Biochemist: The target is the DUF2939 domain-containing protein from a Chthoniobacterales bacterium, and the binder is a nanobody, numbered sequentially along the chain shown. Target sequence: MNRGSDGVSALPSTFKISFYAGTLLAAILGLWLAQLWQADKQVRLHTEHFLAQIAERDWSGAGDFIAAEYQDDWGHDRKEVLNRLHLVLRFFTSLTITPAHPQVSANAPAGWWSAKVQIAGEGSEFTREIVDRVNGVTEPFVLHWQRQSWRPWDWKLIRVSNPGLKIPERGF
Starting nanobody, our first incumbent: EVQLVESGGGLVQAGESLRLSCAASGSSGSFFLMGWYRQPPGKQREGVAAIILGDFLMYAESVKGRFAISKANAKNTVYLQMNSLRPEDTAVYYCKVTRNFQDYWGQGTQVTVSS

Computed backbone of the complex, before any changes:
Amino acid sequence: MNRGSDGVSALPSTFKISFYAGTLLAAILGLWLAQLWQADKQVRLHTEHFLAQIAERDWSGAGDFIAAEYQDDWGHDRKEVLNRLHLVLRFFTSLTITPAHPQVSANAPAGWWSAKVQIAGEGSEFTREIVDRVNGVTEPFVLHWQRQSWRPWDWKLIRVSNPGLKIPERGF
Amino acid sequence: EVQLVESGGGLVQAGESLRLSCAASGSSGSFFLMGWYRQPPGKQREGVAAIILGDFLMYAESVKGRFAISKANAKNTVYLQMNSLRPEDTAVYYCKVTRNFQDYWGQGTQVTVSS
């Protein structure tokens, strides 16, 4: 019974190289998946903070989340969407915004947040009617986010869509 | 500048109707808000009805089902049909329009509802 060391040594060395290459690829894929999962978290966090700024009626803060190239399905750019939100929400003295069952997906550098949105609040005139109309929208809002650079936290809102909501295109 | 001309106020008996009108001049554009506010004797001015974003009709709870707001786009005119009037509806009624964060008010028209 001859046990040739060359054949056995070559087979273990080849197996070790293949094993370490497979392990390295798995680690690279694992890190890539972790980064992708982090994109989901960033989209969720940006949306939560953006909605909080709107609820506080902090238009400068809300505007910081909106990309300069923003364009929604109603033809509004960044300035126009902020002006319209400001005009409608000036009736409120307090406002809370509650998404219903938000869904997040991301394929970096793109990300999507979707939910039906409910609001509650108090204000001077017509506040109750505005609440009823916003809460009556049956289709979910979709917020389209895009990462702006290599930095994993650098996301801006580039588009909002809702097929069940019709908003006049012209400014006020 | 936008100028508002109100008409249609007066003295009526409870249960009767009035129609207010307000014509906006000095502009050809859309208004974010066209609407009616009222100030009852000794009270603060309050919203009655408005058309917001050109299409959304808003009513105060106290007037829902009795008042109807409408507009004539070609004339830049907003109307308030006030039915089933009550003594509590007695107030000075003001037209308001909003454009570019600027509010424009009419001079007001008196509505008096006697019992």
Every structure and verdict here is computed: predicted interface scores, not measured affinities, decide which mutant ranks higher.

Biochemist: Start in CDR2, with Leu53 to Ile and Leu57 to Ile together. What's the predicted binding verdict?

Structural biologist: Unfavorable: weaker binding is predicted, so the start stays the incumbent. Leu53 rests against target Phe172, and Ile53 keeps that contact while adding target Arg84. Position 57 holds its backbone hydrogen bond to target Arg133 either way. Nothing visible is lost, so the contacts don't explain the drop.

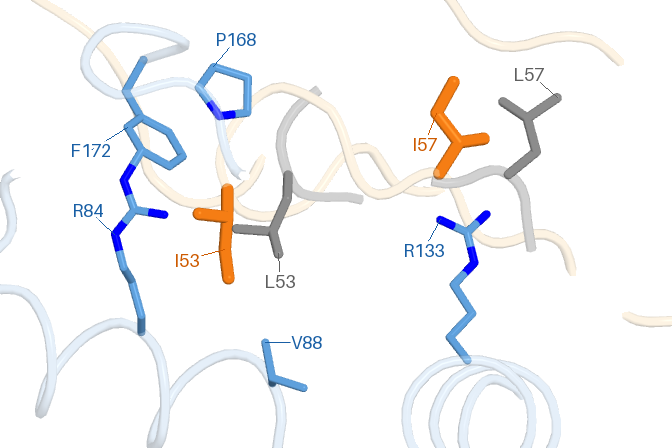
Leu53 to Ile and Leu57 to Ile near target Arg84, Val88, Arg133, Pro168 and Phe172, with the old side chains gray, the new ones orange and the target's residues blue. These views use one predicted model apiece and draw its polar contacts as dashes; the description keeps to bonds found in a majority of the models.

Biochemist: Next, Phe32 to Met in CDR1 with Met58 to Asn in CDR2. Does this mutant retain, exceed or fall short of the incumbent's predicted binding?

Structural biologist: It is predicted to fall short, and the incumbent stands. Phe32 lies against target Leu87, Val88 and Phe172; Met58 covers target Phe126, Glu129, Ile130 and Arg133. The mutant's placement is too uncertain to read new contacts. Asn58 is shorter and polar, which probably suits that largely greasy patch poorly, but the two mutations weren't separated.

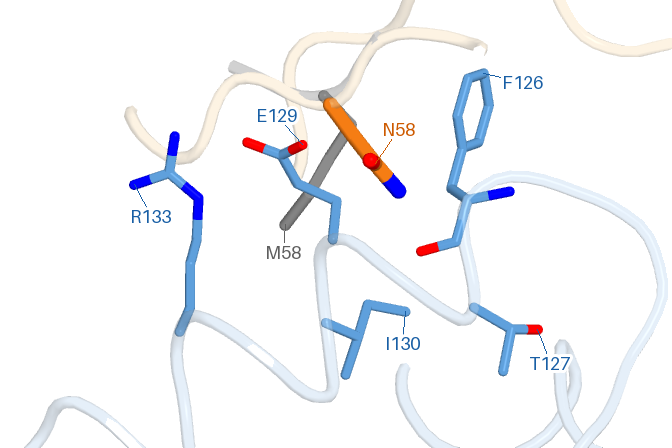
Met58 to Asn, laid onto the earlier design's pose, near target Phe126, Thr127, Glu129, Ile130 and Arg133.

Biochemist: Back to CDR2, with Leu53 to Arg and Leu57 to Phe. Does the pair enhance predicted binding?

Structural biologist: No, it is predicted to reduce binding, and by a large margin; the incumbent is unchanged. Leu53 had its contact with target Phe172, and Leu57 its backbone bond to target Arg133. The mutant has no dependable pose. One likely problem is Arg53, which brings a positive charge to a surface that already carries target Arg84 and Arg133.

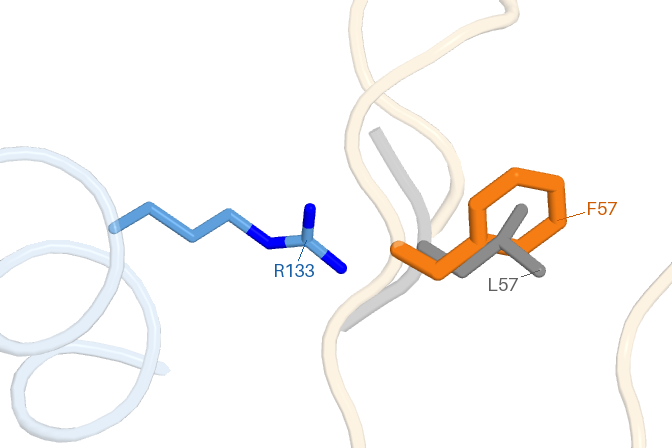
Leu57 to Phe, laid onto the earlier design's pose, near target Arg133.

Biochemist: Now Ile52 to Phe and Phe56 to Leu, both in CDR2. What's the verdict?

Structural biologist: Unfavorable: weaker predicted binding, with no change of incumbent. Yet the contacts look richer. Ile52 touches target Phe91, and Phe52 reaches target Phe126 as well. Phe56 only grazes target Arg133 and Lys166, whereas Leu56 sits firmly against Arg133. Contact lists alone don't account for this result.

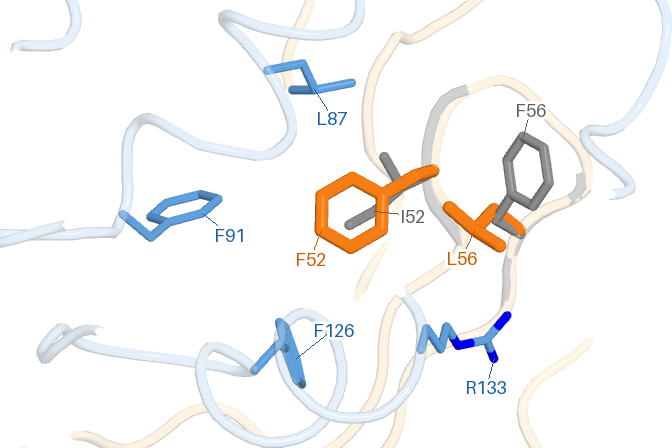
Ile52 to Phe and Phe56 to Leu, with the old binder laid onto the new pose, near target Leu87, Phe91, Phe126 and Arg133.

Biochemist: Position 56 again, this time Phe56 to Arg, joined by Lys96 to Thr in CDR3. Where does that land relative to the incumbent?

Structural biologist: Far short of it, by prediction, so the incumbent holds. Phe56 makes only light contact with target Arg133 and Lys166, and Lys96 has no lasting contact at all. The new pose is unreliable, but Arg56 would put positive charge beside two positive target residues, a plausible source of repulsion.

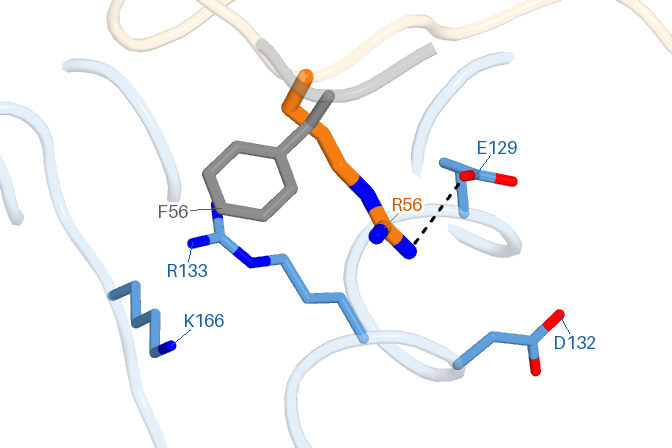
Phe56 to Arg near target Glu129, Asp132, Arg133 and Lys166.

Biochemist: In CDR3, take Phe101 to Met and Asp103 to Asn. Does the mutant enhance predicted binding?

Structural biologist: No, a large reduction is predicted, and the incumbent remains. Phe101 nestles against target Asn83, His86 and Leu87, while Asp103 forms a salt bridge with target Arg90. Asn103 is neutral and cannot form that salt bridge, which probably hurts. How much Met101 contributes is unknown, as the mutant's pose is not trustworthy.

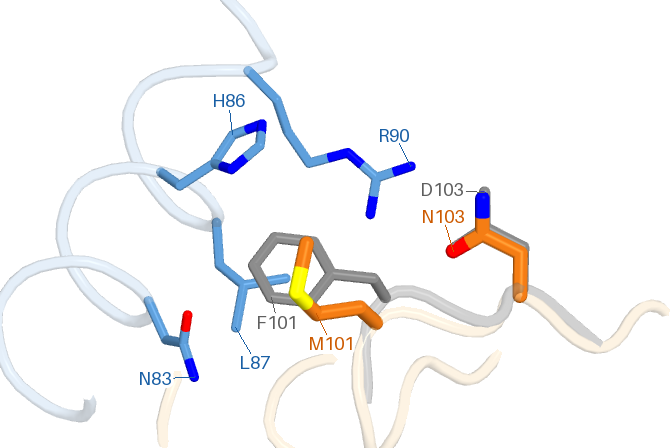
Phe101 to Met and Asp103 to Asn, laid onto the earlier design's pose, near target Asn83, His86, Leu87 and Arg90.

Biochemist: Position 103 once more, as Asp103 to Ile, with Leu57 to Phe in CDR2. The verdict?

Structural biologist: Unfavorable: much weaker binding is predicted, and the incumbent stays. Ile103 also lacks the charge to pair with target Arg90, so the same inference applies. Phe57 replaces the residue whose backbone bonds to target Arg133, and with no settled pose, we can't tell whether that bond survives.

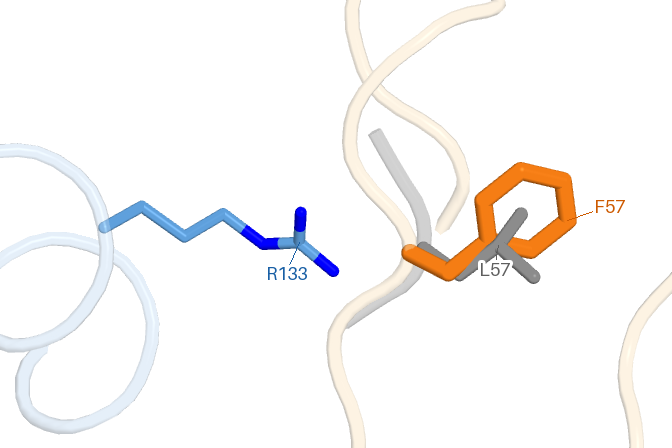
Leu57 to Phe, laid onto the earlier design's pose, near target Arg133.

Biochemist: Consider two residues with little contact: Phe31 to Glu in CDR1 and Asn100 to Leu in CDR3. Does the mutant keep up with the incumbent?

Structural biologist: It is predicted to fall far short, leaving the incumbent in place. Phe31 merely brushes target Phe172, and Asn100 has no steady partner. Even so, Glu31 places a charge beside an aromatic ring, a probable mismatch. The new pose is too uncertain to assign blame between the two.

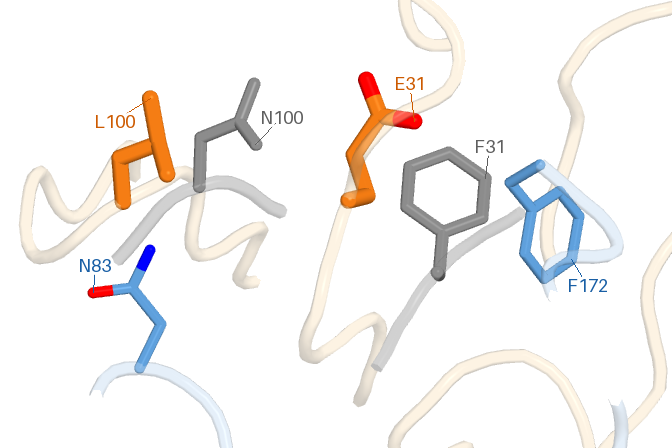
Phe31 to Glu and Asn100 to Leu near target Asn83 and Phe172.

Biochemist: Then Phe32 to Asn in CDR1 with Ile52 to Ser in CDR2. Is predicted binding enhanced?

Structural biologist: No, it is reduced in the prediction, and the incumbent carries on. Phe32 covers target Leu87, Val88 and Phe172, and Ile52 meets target Phe91. Both replacements are smaller and polar, so they likely give up greasy contact, though the mutant's own contacts can't be read with confidence.

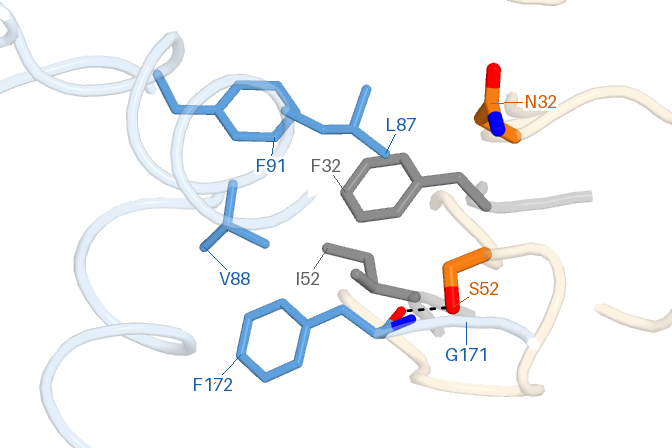
Phe32 to Asn and Ile52 to Ser near target Leu87, Val88, Phe91, Gly171 and Phe172.

Biochemist: Met58 to Ser in CDR2, plus Phe101 to Gly in CDR3. Verdict?

Structural biologist: Unfavorable: far weaker predicted binding, same incumbent. Met58 spans target Phe126, Glu129, Ile130 and Arg133; Phe101 touches target Asn83, His86 and Leu87. Ser is small and Gly has no side chain, so lost contact area on both patches is the likely reason, even without a dependable new pose.

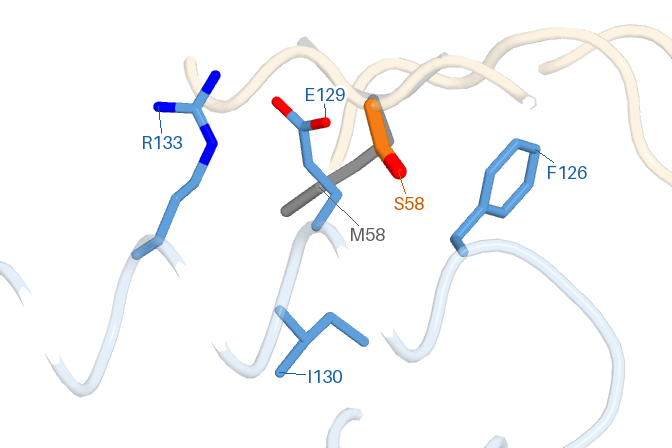
Met58 to Ser, laid onto the earlier design's pose, near target Phe126, Glu129, Ile130 and Arg133.

Biochemist: A gentler-looking change at 101: Phe101 to Tyr, with Ser30 to Leu in CDR1. How does it compare with the incumbent?

Structural biologist: It is predicted to fall far short, and the incumbent stays. Ser30 only skims target Gly171 and Phe172. Tyr101 is Phe plus a hydroxyl, which may sit badly near target Leu87, but the pose is unreliable and Leu30 came along, so that stays a guess.

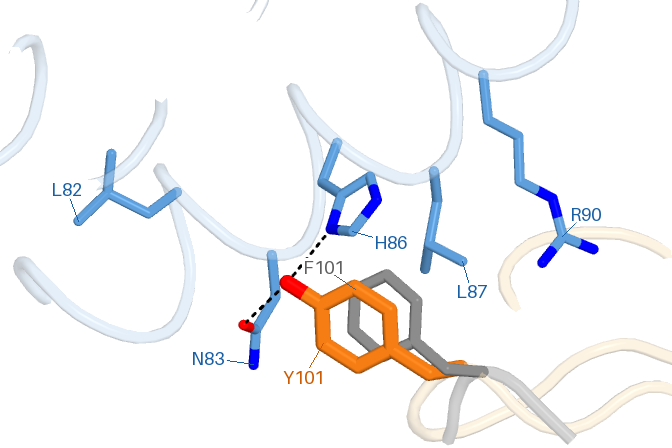
Phe101 to Tyr near target Leu82, Asn83, His86, Leu87 and Arg90.

Biochemist: Still in CDR3: Phe101 to Leu with Asn100 to Gly. Does this enhance predicted binding?

Structural biologist: No, binding is predicted to weaken, and the incumbent is kept. Leu101 still meets target His86 and Leu87 but loses target Asn83, while Gly100 just grazes Leu87. The lost contact may matter. So may a more flexible loop at Gly100, and this pair can't separate them.

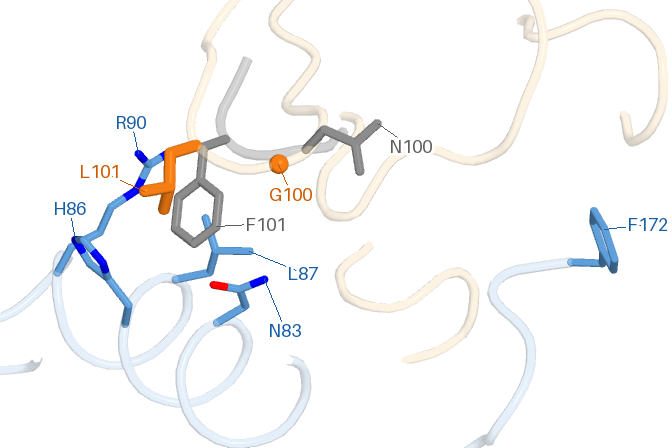
Phe101 to Leu and Asn100 to Gly near target Asn83, His86, Leu87, Arg90 and Phe172.

Biochemist: Two CDR2 mutations that add bulk: Ala50 to Ile and Phe56 to Trp. What's the verdict?

Structural biologist: Favorable: far stronger binding is predicted, and this mutant becomes the incumbent. Ala50 touches only target Phe126; Ile50 adds target Phe91. Phe56 had light contact, but Trp56 lies against target Val88, Ile130 and Arg133. Some contacts go, including Lys64's salt bridge with target Glu129 and Leu57's backbone bond to target Arg133. Greater greasy coverage probably outweighs them, with credit shared between the two mutations.

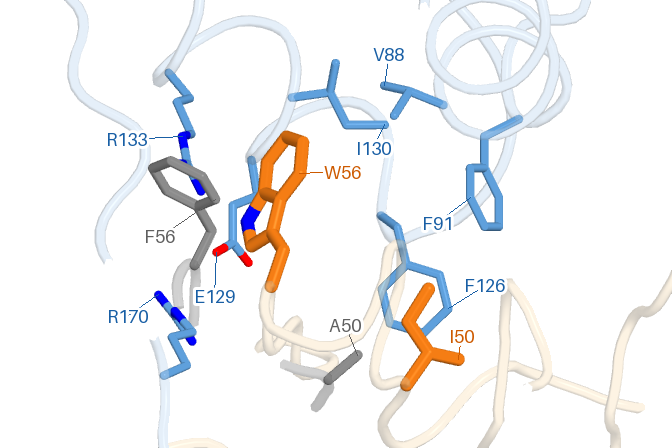
Ala50 to Ile and Phe56 to Trp near target Val88, Phe91, Phe126, Glu129, Ile130, Arg133 and Arg170.

Biochemist: On that new incumbent, Trp56 to Phe and Met58 to Val. Does the mutant retain its predicted binding?

Structural biologist: It is predicted to fall short, so the Ile50, Trp56 design stays. Phe56 keeps target Val88 and Arg133 but loses Ile130; Val58 touches the same target residues as Met58: Phe126, Glu129 and Ile130. The Lys64 salt bridge and the Leu57 backbone bond both return, yet don't rescue it. The smaller ring at 56 is a reasonable suspect, not a proven one.

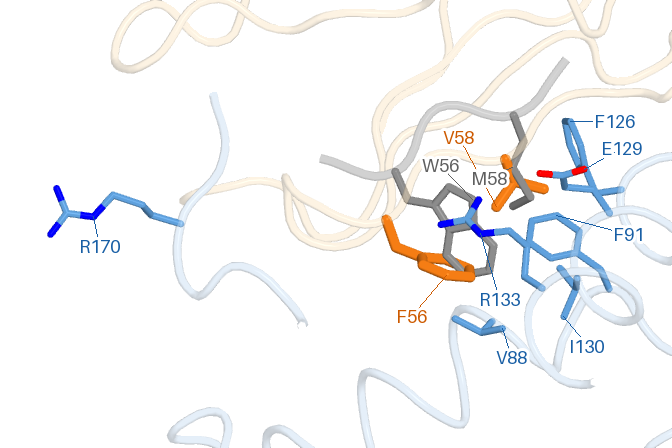
Trp56 to Phe and Met58 to Val near target Val88, Phe91, Phe126, Glu129, Ile130, Arg133 and Arg170.

Biochemist: Phe101 to Leu again, now alone and on the Ile50, Trp56 background. Does it enhance predicted binding?

Structural biologist: Yes, binding is predicted to improve, and this mutant takes over as incumbent. Leu101 touches the same target residues as Phe101: Asn83, His86 and Leu87. Nearby, binder Leu33 and Thr98 now reach Leu87, though Ile52 loses target Phe91 and Lys96 comes near the like-charged target Arg90. The smaller side chain perhaps lets its neighbors settle closer. With no partner mutation, the gain belongs to this change, at least on this background.

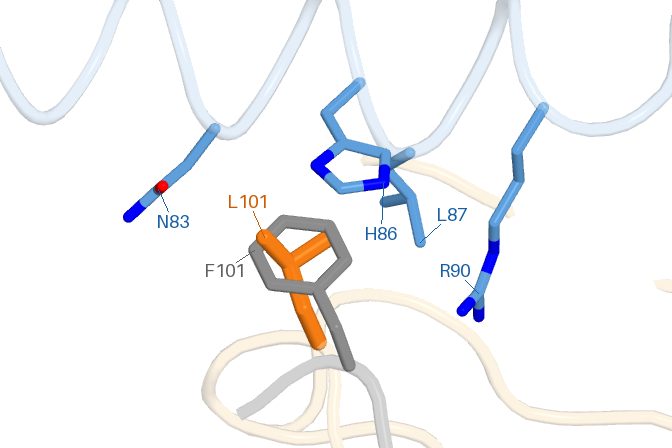
Phe101 to Leu near target Asn83, His86, Leu87 and Arg90.

Biochemist: On top of that, Phe32 to Leu in CDR1 and Leu57 to Pro in CDR2. Verdict?

Structural biologist: Favorable: stronger predicted binding, and a new incumbent. In this background Phe32 touches only target Leu87; Leu32 keeps it and adds target Arg84. Position 57 just grazes target Glu129 before and after. The visible gain is at 32, but Pro57 may also help, perhaps by stiffening the loop.

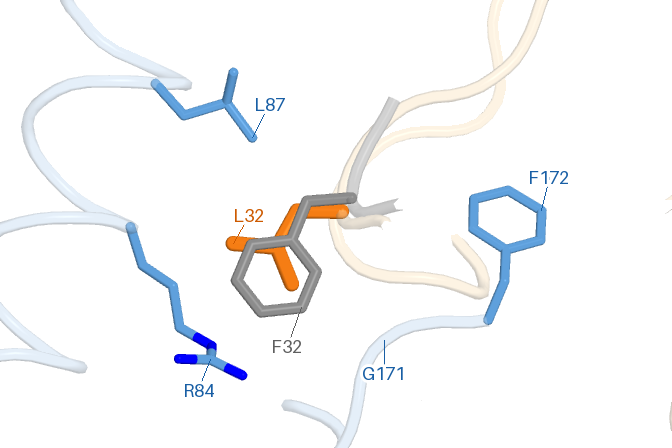
Phe32 to Leu near target Arg84, Leu87, Gly171 and Phe172.

Biochemist: Against that incumbent, Met34 to Tyr in CDR1 and Ile50 to Tyr in CDR2. Does it hold up?

Structural biologist: No, it is predicted to fall far short, and the incumbent stays. Tyr50 still meets target Phe91 and Phe126, but Tyr34 loses Met34's contact with target Phe172. Phe31 also loses its packing and backbone bond there. Two bulkier, more polar side chains probably disturb the fit, though either could be the culprit.

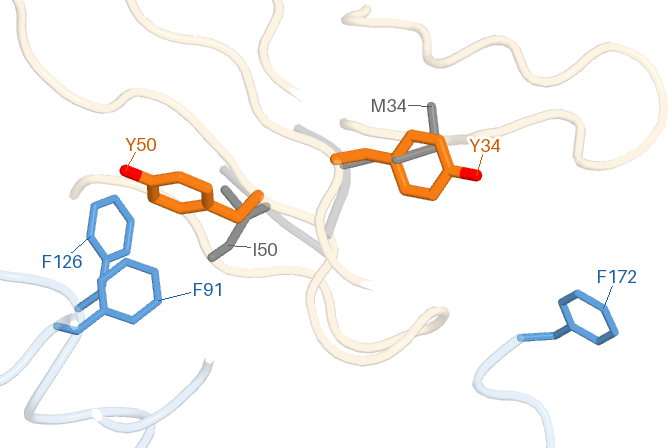
Met34 to Tyr and Ile50 to Tyr near target Phe91, Phe126 and Phe172.

Biochemist: Then which design finishes best?

Structural biologist: The one carrying Leu32, Ile50, Trp56, Pro57 and Leu101, predicted to bind far more strongly than the start. Final sequence: EVQLVESGGGLVQAGESLRLSCAASGSSGSFLLMGWYRQPPGKQREGVAIIILGDWPMYAESVKGRFAISKANAKNTVYLQMNSLRPEDTAVYYCKVTRNLQDYWGQGTQVTVSS

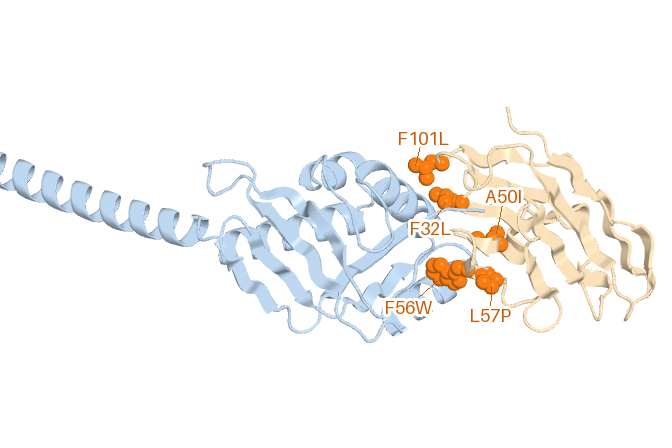
The whole final complex, with the target pale blue, the binder pale orange, and the side chains that differ from the start shown as orange spheres.

Biochemist: So what does this target want from a binder?

Structural biologist: The predictions favor a greasy surface with a few well-placed charges. In CDR2, they favor Ile50 against target Phe91 and Phe126, and Trp56 against target Ile130 and Arg133. Met58 is worth keeping over target Phe126, Glu129 and Ile130: Asn, Ser and Val all came in losing pairs.

In CDR3, Leu101 suits the patch of target Asn83, His86 and Leu87, the one gain seen in isolation. Its earlier failure beside Gly100 is a caution about context. Asp103 should stay acidic to face target Arg90, since both neutral replacements sat in mutants that ranked far worse.

In CDR1, Leu32 looks good against target Arg84 and Leu87, and Met34 seems best left against target Phe172.

Avoid adding positive charge near target Arg84, Arg133 and Lys166, or small polar side chains over the greasy patches. Be wary, too, of judging by contact counts: some losing mutants gained contacts. Most mutations came in pairs, so these are leanings to test one at a time, and whether any design truly binds remains unknown.